Side-chain replacements in a nanobody against the cytochrome c oxidase copper chaperone

The target, all or part of a fungal cytochrome c oxidase copper chaperone, has the sequence: MGFLDSIFGGSKEAPKPQTVSSKPADKPKPCCVCKEEKAKRDECMLMNEDGEKACQPIIQEYKKCMKGFGFDV

The starting binder, a nanobody, has the sequence: QVQLQESGGGLVQAGGSLRLSCAASGYTSSLDFMGWYRQAPGKEREFVAAIFPDGGAIYADSVKGRFTISRDNAKNTVYLQMNSLKPEDTAVYYCAARGKERGGGFYWGQGTQVTVSS

Here is the predicted structure of the unmutated complex.
């Protein structure tokens, strides 16, 4: 029971870091995962003005890979 | 709603250097990549280089090692340093950018002429 809860008027949880369950350093950065999938998507999007339509399968593969690492892209 | 303004084009001798700039204005806080394409007379427009917000860069094989793309995110400006220029690099160079949101636009500048004389 933290005295901070009493001071703040009854919140039973102390203010805590938004990420207390696991170490942030264990999660790779977005720049560092799915590099091949990102490269394929980037190349397709660079080569196609209508990339949202023309590159859909490649975009979906990249999004699927990133979601596996916890990134919603 | 993004406006792209190129500068830095001109005439240069083979082996020389030029630095292109492209400033983005309007709705610039949501841009994804910025980059350069070029079109020589009688040819299709081709990709040259692009840079992403994280600093990652992609180059066409024909310019790797000679061209360097960079980006100033605070100014929403992309630069293309062109070294060891060849007559084959002669083209209109277009700045381009893509918005980050789904359905985000693909925006083009007006183009700047680069001419490399032998």
């Amino acid at each position: 029971m933290g005295f901070l809860d009493s001071i703040f008027g009854g919140s039973k949880e102390a203010p805590k870091p938004q990420t207390v369950s696991s170490k942030p350093a264990d999660k790779p950065k977005p720049c560092c995962v799915c590099k091949e999938e990102k490269a394929k998507r980037d190349e397709c999007m660079l080569m196609n003005e209508d990339g949202e339509k023309a590159c859909q399968p490649i975009i979906q593969e990249y999004k699927k890979c990133m979601k596996g690492f916890g990134f919603d892209v | 709603q993004v406006q792209l303004q190129e500068s830095g084009g001109g005439l240069v001798q083979a082996g020389g250097s030029l630095r292109l700039s492209c400033a983005a204005s309007g709705y610039t806080s949501s841009l994804d990549f910025m980059g350069w394409y070029r079109q020589a007379p009688g040819k299709e427009r081709e990709f040259v280089a692009a840079i992403f917000p994280d600093g990652g860069a992609i180059y066409a094989d024909s310019v790797k090692g000679r061209f360097t793309i960079s980006r100033d995110n605070a100014k929403n400006t992309v630069y293309l340093q062109m070294n060891s220029l060849k007559p084959e690099d002669t083209a209109v160079y277009y700045c381009a950018a893509r918005g980050k949101e789904r359905g985000g636009g693909f925006y083009w500048g007006q183009g700047t002429q680069v001419t490399v004389s032998s």

The site spans target Lys38 to Glu52, plus Ile59. It is mostly helical, with a loop at Asn48 to Asp50, and mixes charged and hydrophobic side chains. All structures and binding effects are computed predictions, with no experimental measurement behind them. Numbering is sequential along each chain and follows no antibody scheme.

Round 1. D32L/I58Y/G104R places one replacement in each CDR of the starting binder, which has no reliable docked position and so no assignable contacts. With these replacements, the binder is predicted to grip the target far better, and it becomes the current lead. Leu32 rests against target Met45. Tyr58 lies across target Ala39, Asp42, Glu43 and Leu46 and hydrogen-bonds to Asp42, while Arg104 finds no lasting partner. Added hydrophobic contact and the hydrogen bond plausibly help, but the three contributions cannot be separated.

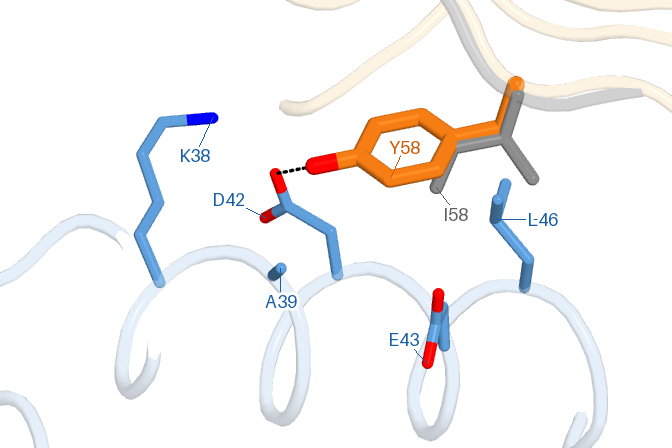
I58Y beside target Asp42, Glu43 and Leu46, with the old binder overlaid on the new pose, the old side chain gray, the new one orange and target residues blue. Each close-up shows one of several predicted models, with close polar atoms joined by dashes; the text counts only contacts that most of the models share.

Round 2. G103L replaces a CDR3 glycine whose backbone hydrogen-bonds to target Glu52. Introduce it and the prediction is essentially no shift in binding, so it is not kept. The pose moves, and Leu103 only grazes target Met45, Glu52 and Ile59, perhaps just offsetting the lost bond.

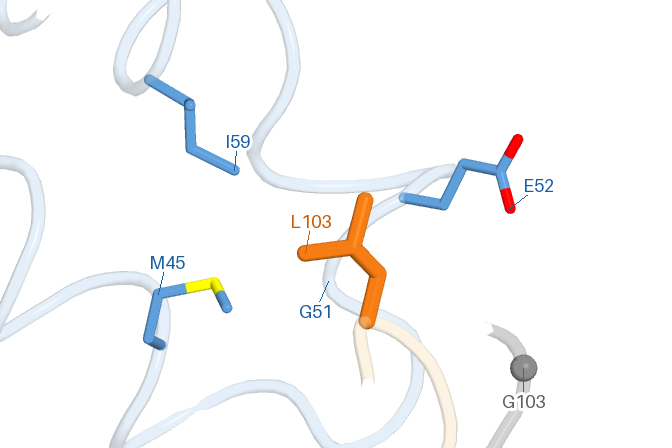
G103L near target Met45, Glu52 and Ile59, with the old binder overlaid on the new pose.

Round 3. S29K alters a CDR1 serine with no persistent target contact. Adding it should leave predicted binding about the same, and the current lead stays. Lys29 also finds no partner. The pose shifts and binder Arg98 loses its hydrogen bond to the target Asn48 backbone, at no evident cost.

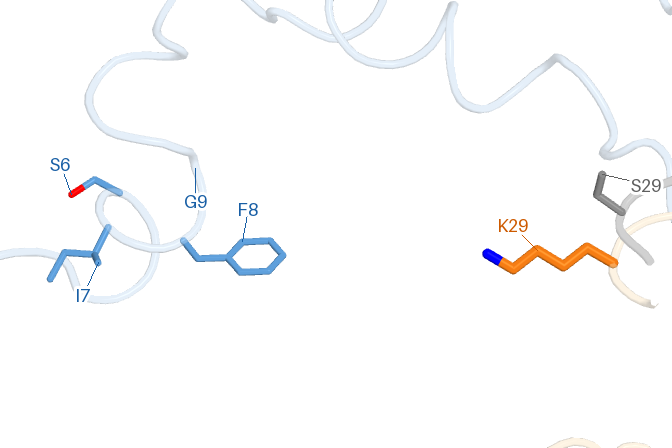
S29K with target Ser6, Ile7, Phe8 and Gly9.

Round 4. G56D/G103L replaces a CDR2 glycine that lacks stable contacts and, again, the glycine bonded to target Glu52. Modeling suggests that the binder gains affinity, and this variant becomes the current lead. In a shifted pose, Asp56 forms a salt bridge with target Lys38, despite the nearby like charge of target Asp42, and Leu103 settles against target Met45 and Ile59. Since G103L alone is neutral, the gain probably comes from Asp56 or from the two acting together.

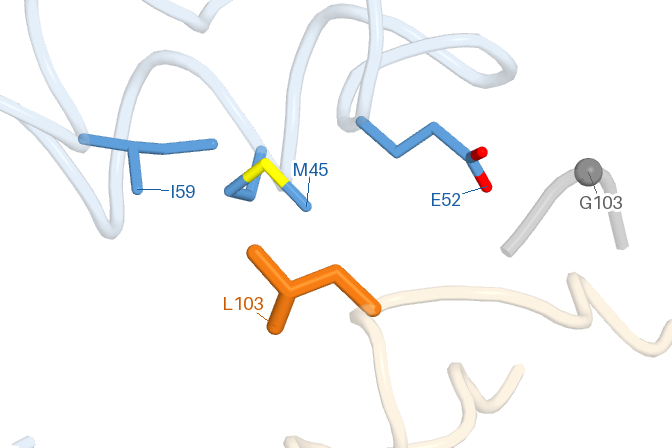
G103L beside target Met45, Glu52 and Ile59, with the old binder overlaid on the new pose.

Round 5. L32N/Y58F/R98I alters the leucine on target Met45, the tyrosine bonded to target Asp42, and CDR3 Arg98, which lies against Met45 and hydrogen-bonds to the backbone of target Asn48 and Glu49. Should these replacements be made, predicted recognition deteriorates sharply, so they are discarded. No reliable pose remains. The variant gives up a hydrophobic side chain and two hydrogen-bond donors, and any of these losses could matter.

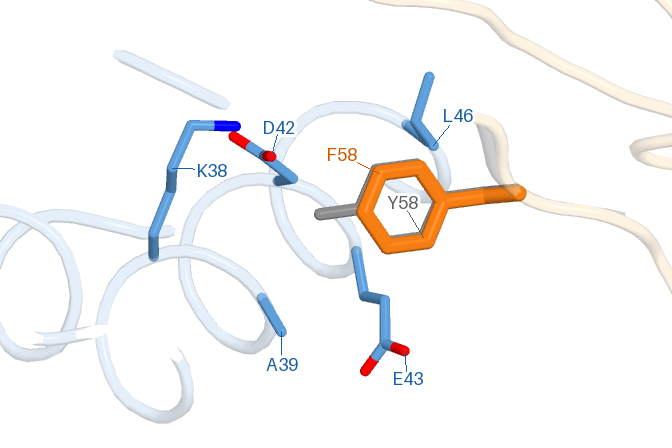
Y58F near target Asp42, Glu43 and Leu46, with the variant overlaid on the earlier pose.

Round 6. R98G removes the side chain that spans target Met45 and the Asn48–Glu49 backbone. With R98G, the binder is predicted to grip far worse, and the current lead stands. The model cannot place the binder with confidence. This single replacement points to Arg98 as an anchor, probably because its long stem covers methionine while its guanidinium group reaches backbone carbonyls.

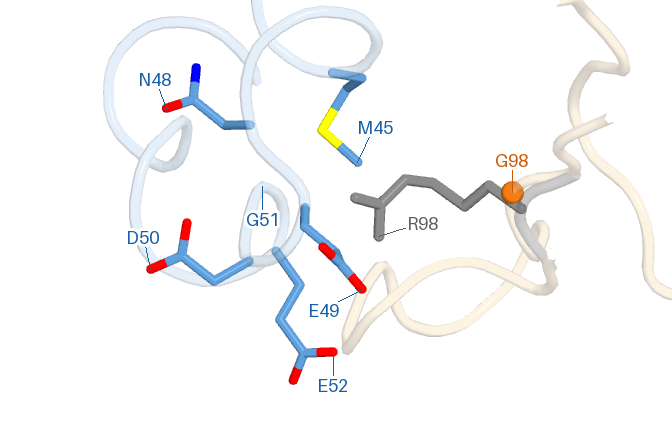
R98G near target Met45, Asn48 and Glu49, with the variant overlaid on the earlier pose.

Round 7. F52Y/Y58K/L103H changes Phe52, which contacts target Asp42 and Leu46, Tyr58 on the same helix, and Leu103 on target Met45 and Ile59. Introduce these and the result is a steep predicted decline in binding, so none is kept. Docking becomes uncertain. All three add polarity beside hydrophobic target residues, a plausible shared cause.

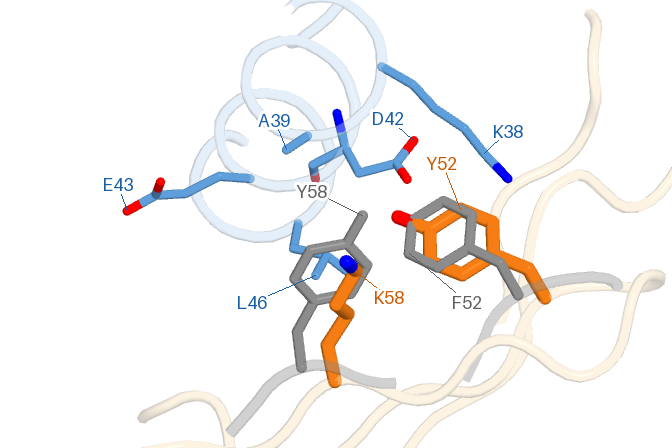
Y58K/F52Y with target Asp42, Glu43 and Leu46.

Round 8. R98Y puts a phenol ring in place of the arginine that contacts target Met45, Asn48 and Glu49. Adding it should make computed binding much weaker, and it is dropped. No dependable pose emerges. Bulk and one hydroxyl apparently cannot reproduce arginine's reach, charge and multiple donors.

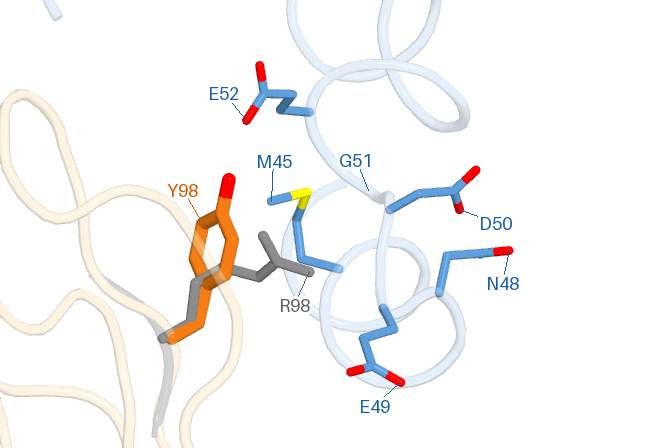
R98Y near target Met45, Asn48 and Glu49, with the variant overlaid on the earlier pose.

Round 9. R98W substitutes an indole for the same arginine, with its Met45 contact and bonds to the target loop. Modeling suggests a large loss of affinity, leaving the current lead in place. The binder adopts a different pose, with Trp98 against target Cys44, Met47 and Ile58. These hydrophobic contacts do not seem to compensate for the arrangement arginine supports.

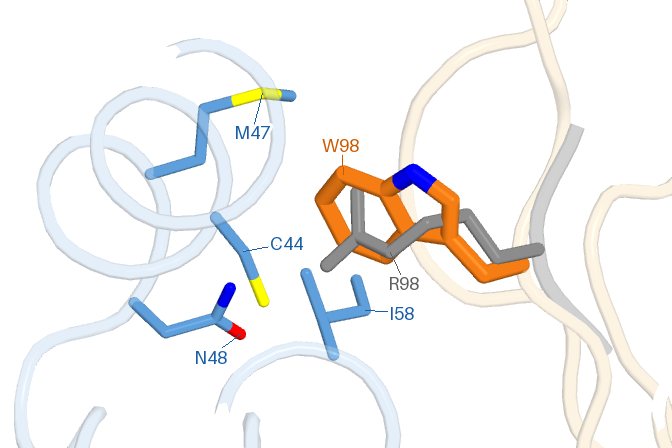
R98W beside target Cys44, Met47 and Ile58, with the old binder overlaid on the new pose.

Round 10. F33V/D56E/Y58W changes Phe33 on target Leu46, Asp56 paired with target Lys38, and Tyr58 bonded to target Asp42. Should they be made, recognition is predicted to deteriorate greatly, and the variant is set aside. It has no well-defined pose. Each replacement keeps its broad chemical class but changes size, suggesting that fit matters at one or more of these positions.

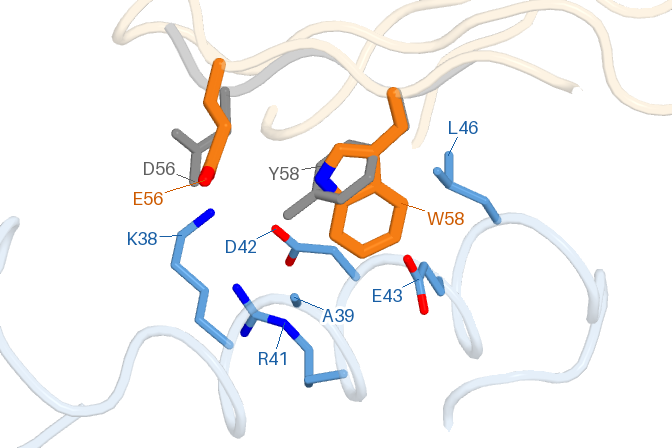
Y58W/D56E near target Lys38, Asp42 and Leu46, with the variant overlaid on the earlier pose.

Round 11. F106A removes a CDR3 ring that rests against target Glu49. With F106A, the modeled grip is far worse, so Phe106 stays. The binder no longer docks convincingly. A large side chain appears necessary here, whether to cover the target loop or to support the shape of CDR3.

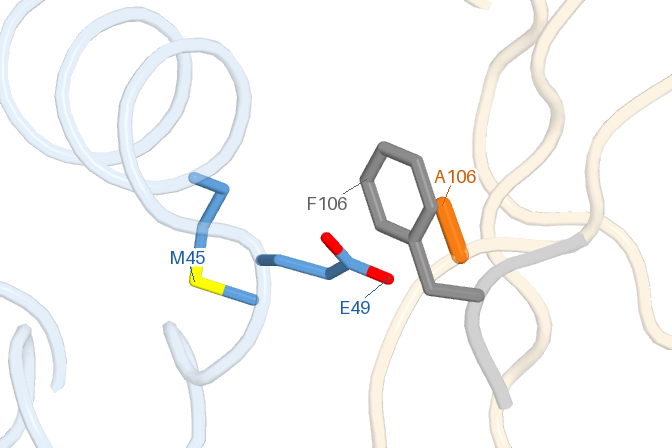
F106A near target Met45 and Glu49, with the variant overlaid on the earlier pose.

Round 12. F52I/R98S/L103I alters the ring on target Asp42 and Leu46, the arginine bonded to the target loop, and the leucine on target Met45 and Ile59. Introduce them and a large decline in binding is predicted, so the current lead is retained. No credible pose is found. Losing Arg98 could be sufficient, leaving the effect of the two isoleucines unknown.

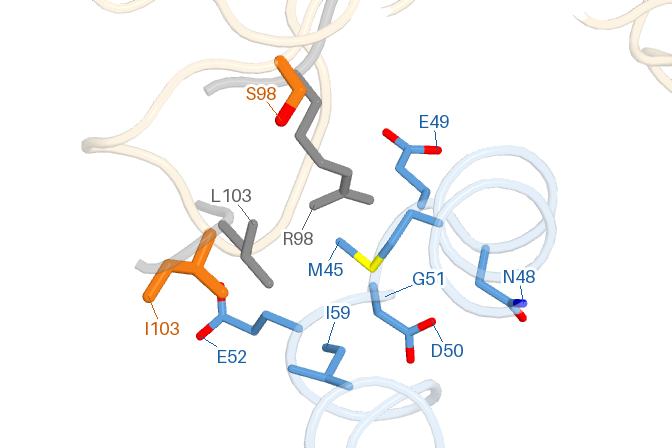
R98S/L103I near target Met45, Asn48, Glu49 and Ile59, with the variant overlaid on the earlier pose.

Round 13. D56G/E101R/F106R replaces the aspartate paired with target Lys38, a CDR3 glutamate without lasting contacts, and the ring on target Glu49. Adding them should make predicted binding weaker, and they are not kept. In a shifted pose, Arg106 lies against target Glu49, forms a salt bridge with it, and hydrogen-bonds to the backbone of target Met45, Leu46 and Asn48. The binder's Gly105 backbone bonds to target Glu52, while Gly56 and Arg101 remain unengaged. These gains are probably outweighed by losing the Lys38 bridge, the Leu103 contacts and the packing of binder Trp108 against Glu49.

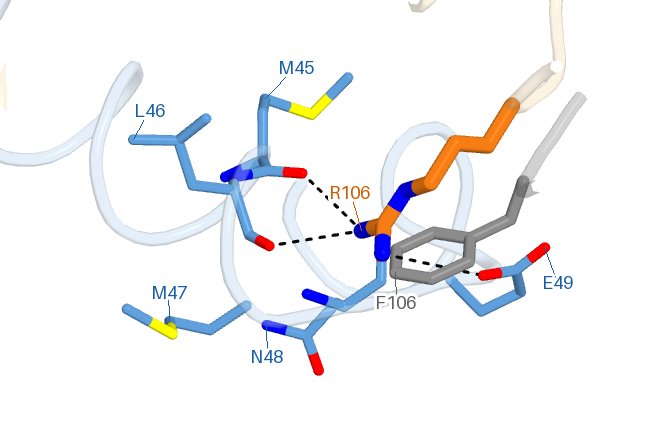
F106R beside target Met45, Leu46, Asn48 and Glu49.

Round 14. P53D replaces a CDR2 proline that makes no sustained target contact. Modeling suggests that the binder gains affinity, and the variant becomes the current lead. Asp53 has no stable partner either, so contacts do not explain the gain. Altered loop flexibility or longer-range attraction to target Lys38 is possible.

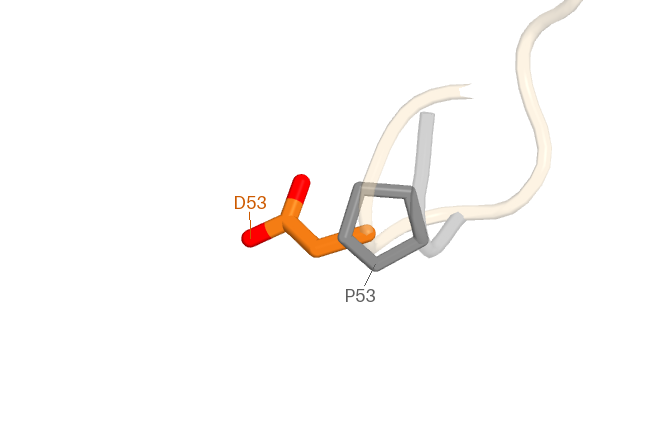
P53D, with no target residue close enough to be drawn.

Round 15. F33G/Y58H/L103S shrinks the phenylalanine on target Leu46, the tyrosine on target Asp42, Glu43 and Leu46, and the leucine on target Met45 and Ile59. Should this be done, predicted recognition deteriorates severely, and the current lead is unchanged. The binder cannot be placed reliably, probably because so much hydrophobic surface disappears at once.

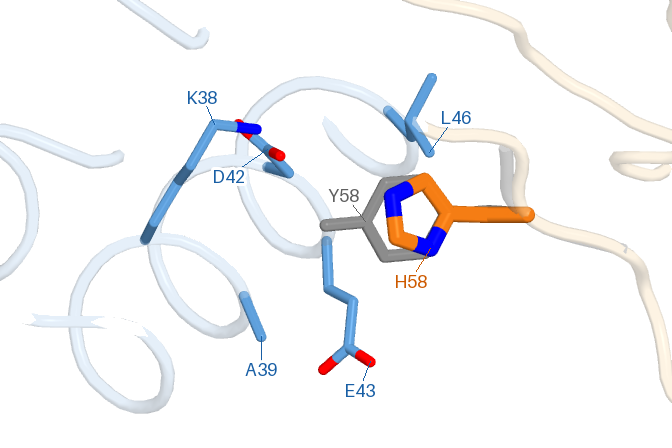
Y58H near target Asp42, Glu43 and Leu46, with the variant overlaid on the earlier pose.

Round 16. A57T/E101Y changes a CDR2 and a CDR3 residue, neither in regular contact with the target. With both, the binder is expected to grip about the same, and they are not adopted. Neither new side chain engages the target. Elsewhere, binder Phe33 gains contact with target Met45, Arg98 bonds to the Met45 backbone, and the Gly105 backbone bonds to target Glu52. Leu103 loses its contacts, and the changes may roughly cancel.

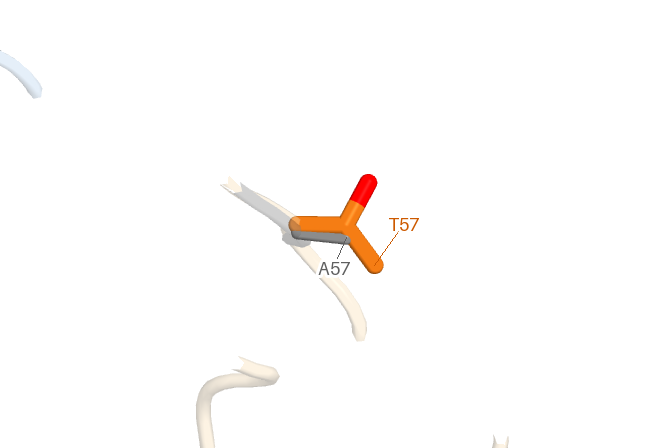
A57T, with no target residue close enough to be drawn.

The best design comes from round 14 and carries D32L/P53D/G56D/I58Y/G103L/G104R. It is predicted to bind far better than the starting binder, through a confidently modeled interface. Its sequence is: QVQLQESGGGLVQAGGSLRLSCAASGYTSSLLFMGWYRQAPGKEREFVAAIFDDGDAYYADSVKGRFTISRDNAKNTVYLQMNSLKPEDTAVYYCAARGKERLRGFYWGQGTQVTVSS

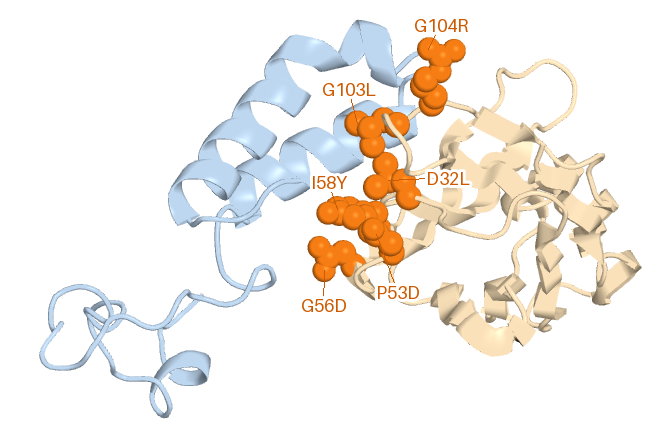
The final complex, with the target pale blue, the binder pale orange and side chains that differ from the start shown as orange spheres.

The predictions favor a binder that covers target Met45 and Leu46 with hydrophobic side chains and meets the flanking residues with polar groups. Binder Phe33, Phe47, Ala50, Phe52 and Tyr58 surround Leu46, and Tyr37 hydrogen-bonds to its backbone. Tyr58 also bonds to target Asp42, Leu103 covers target Met45 and Ile59, and binder Asp54 and Asp56 pair with target Lys38. At the target loop, the clearest preferences are arginine at 98, for the Asn48–Glu49 backbone, and a large residue such as phenylalanine at 106, which joins Trp108 against Glu49.

The predictions argue against replacing Arg98, even with an aromatic residue, and against truncating Phe106. They also disfavor reshaping or adding polarity to the side chains around target Met45 and Leu46, although that evidence comes only from combined replacements. Away from direct contact, aspartate is favored over proline at binder position 53, while the replacements tried at 29, and at 57 and 101 together, bring no predicted benefit.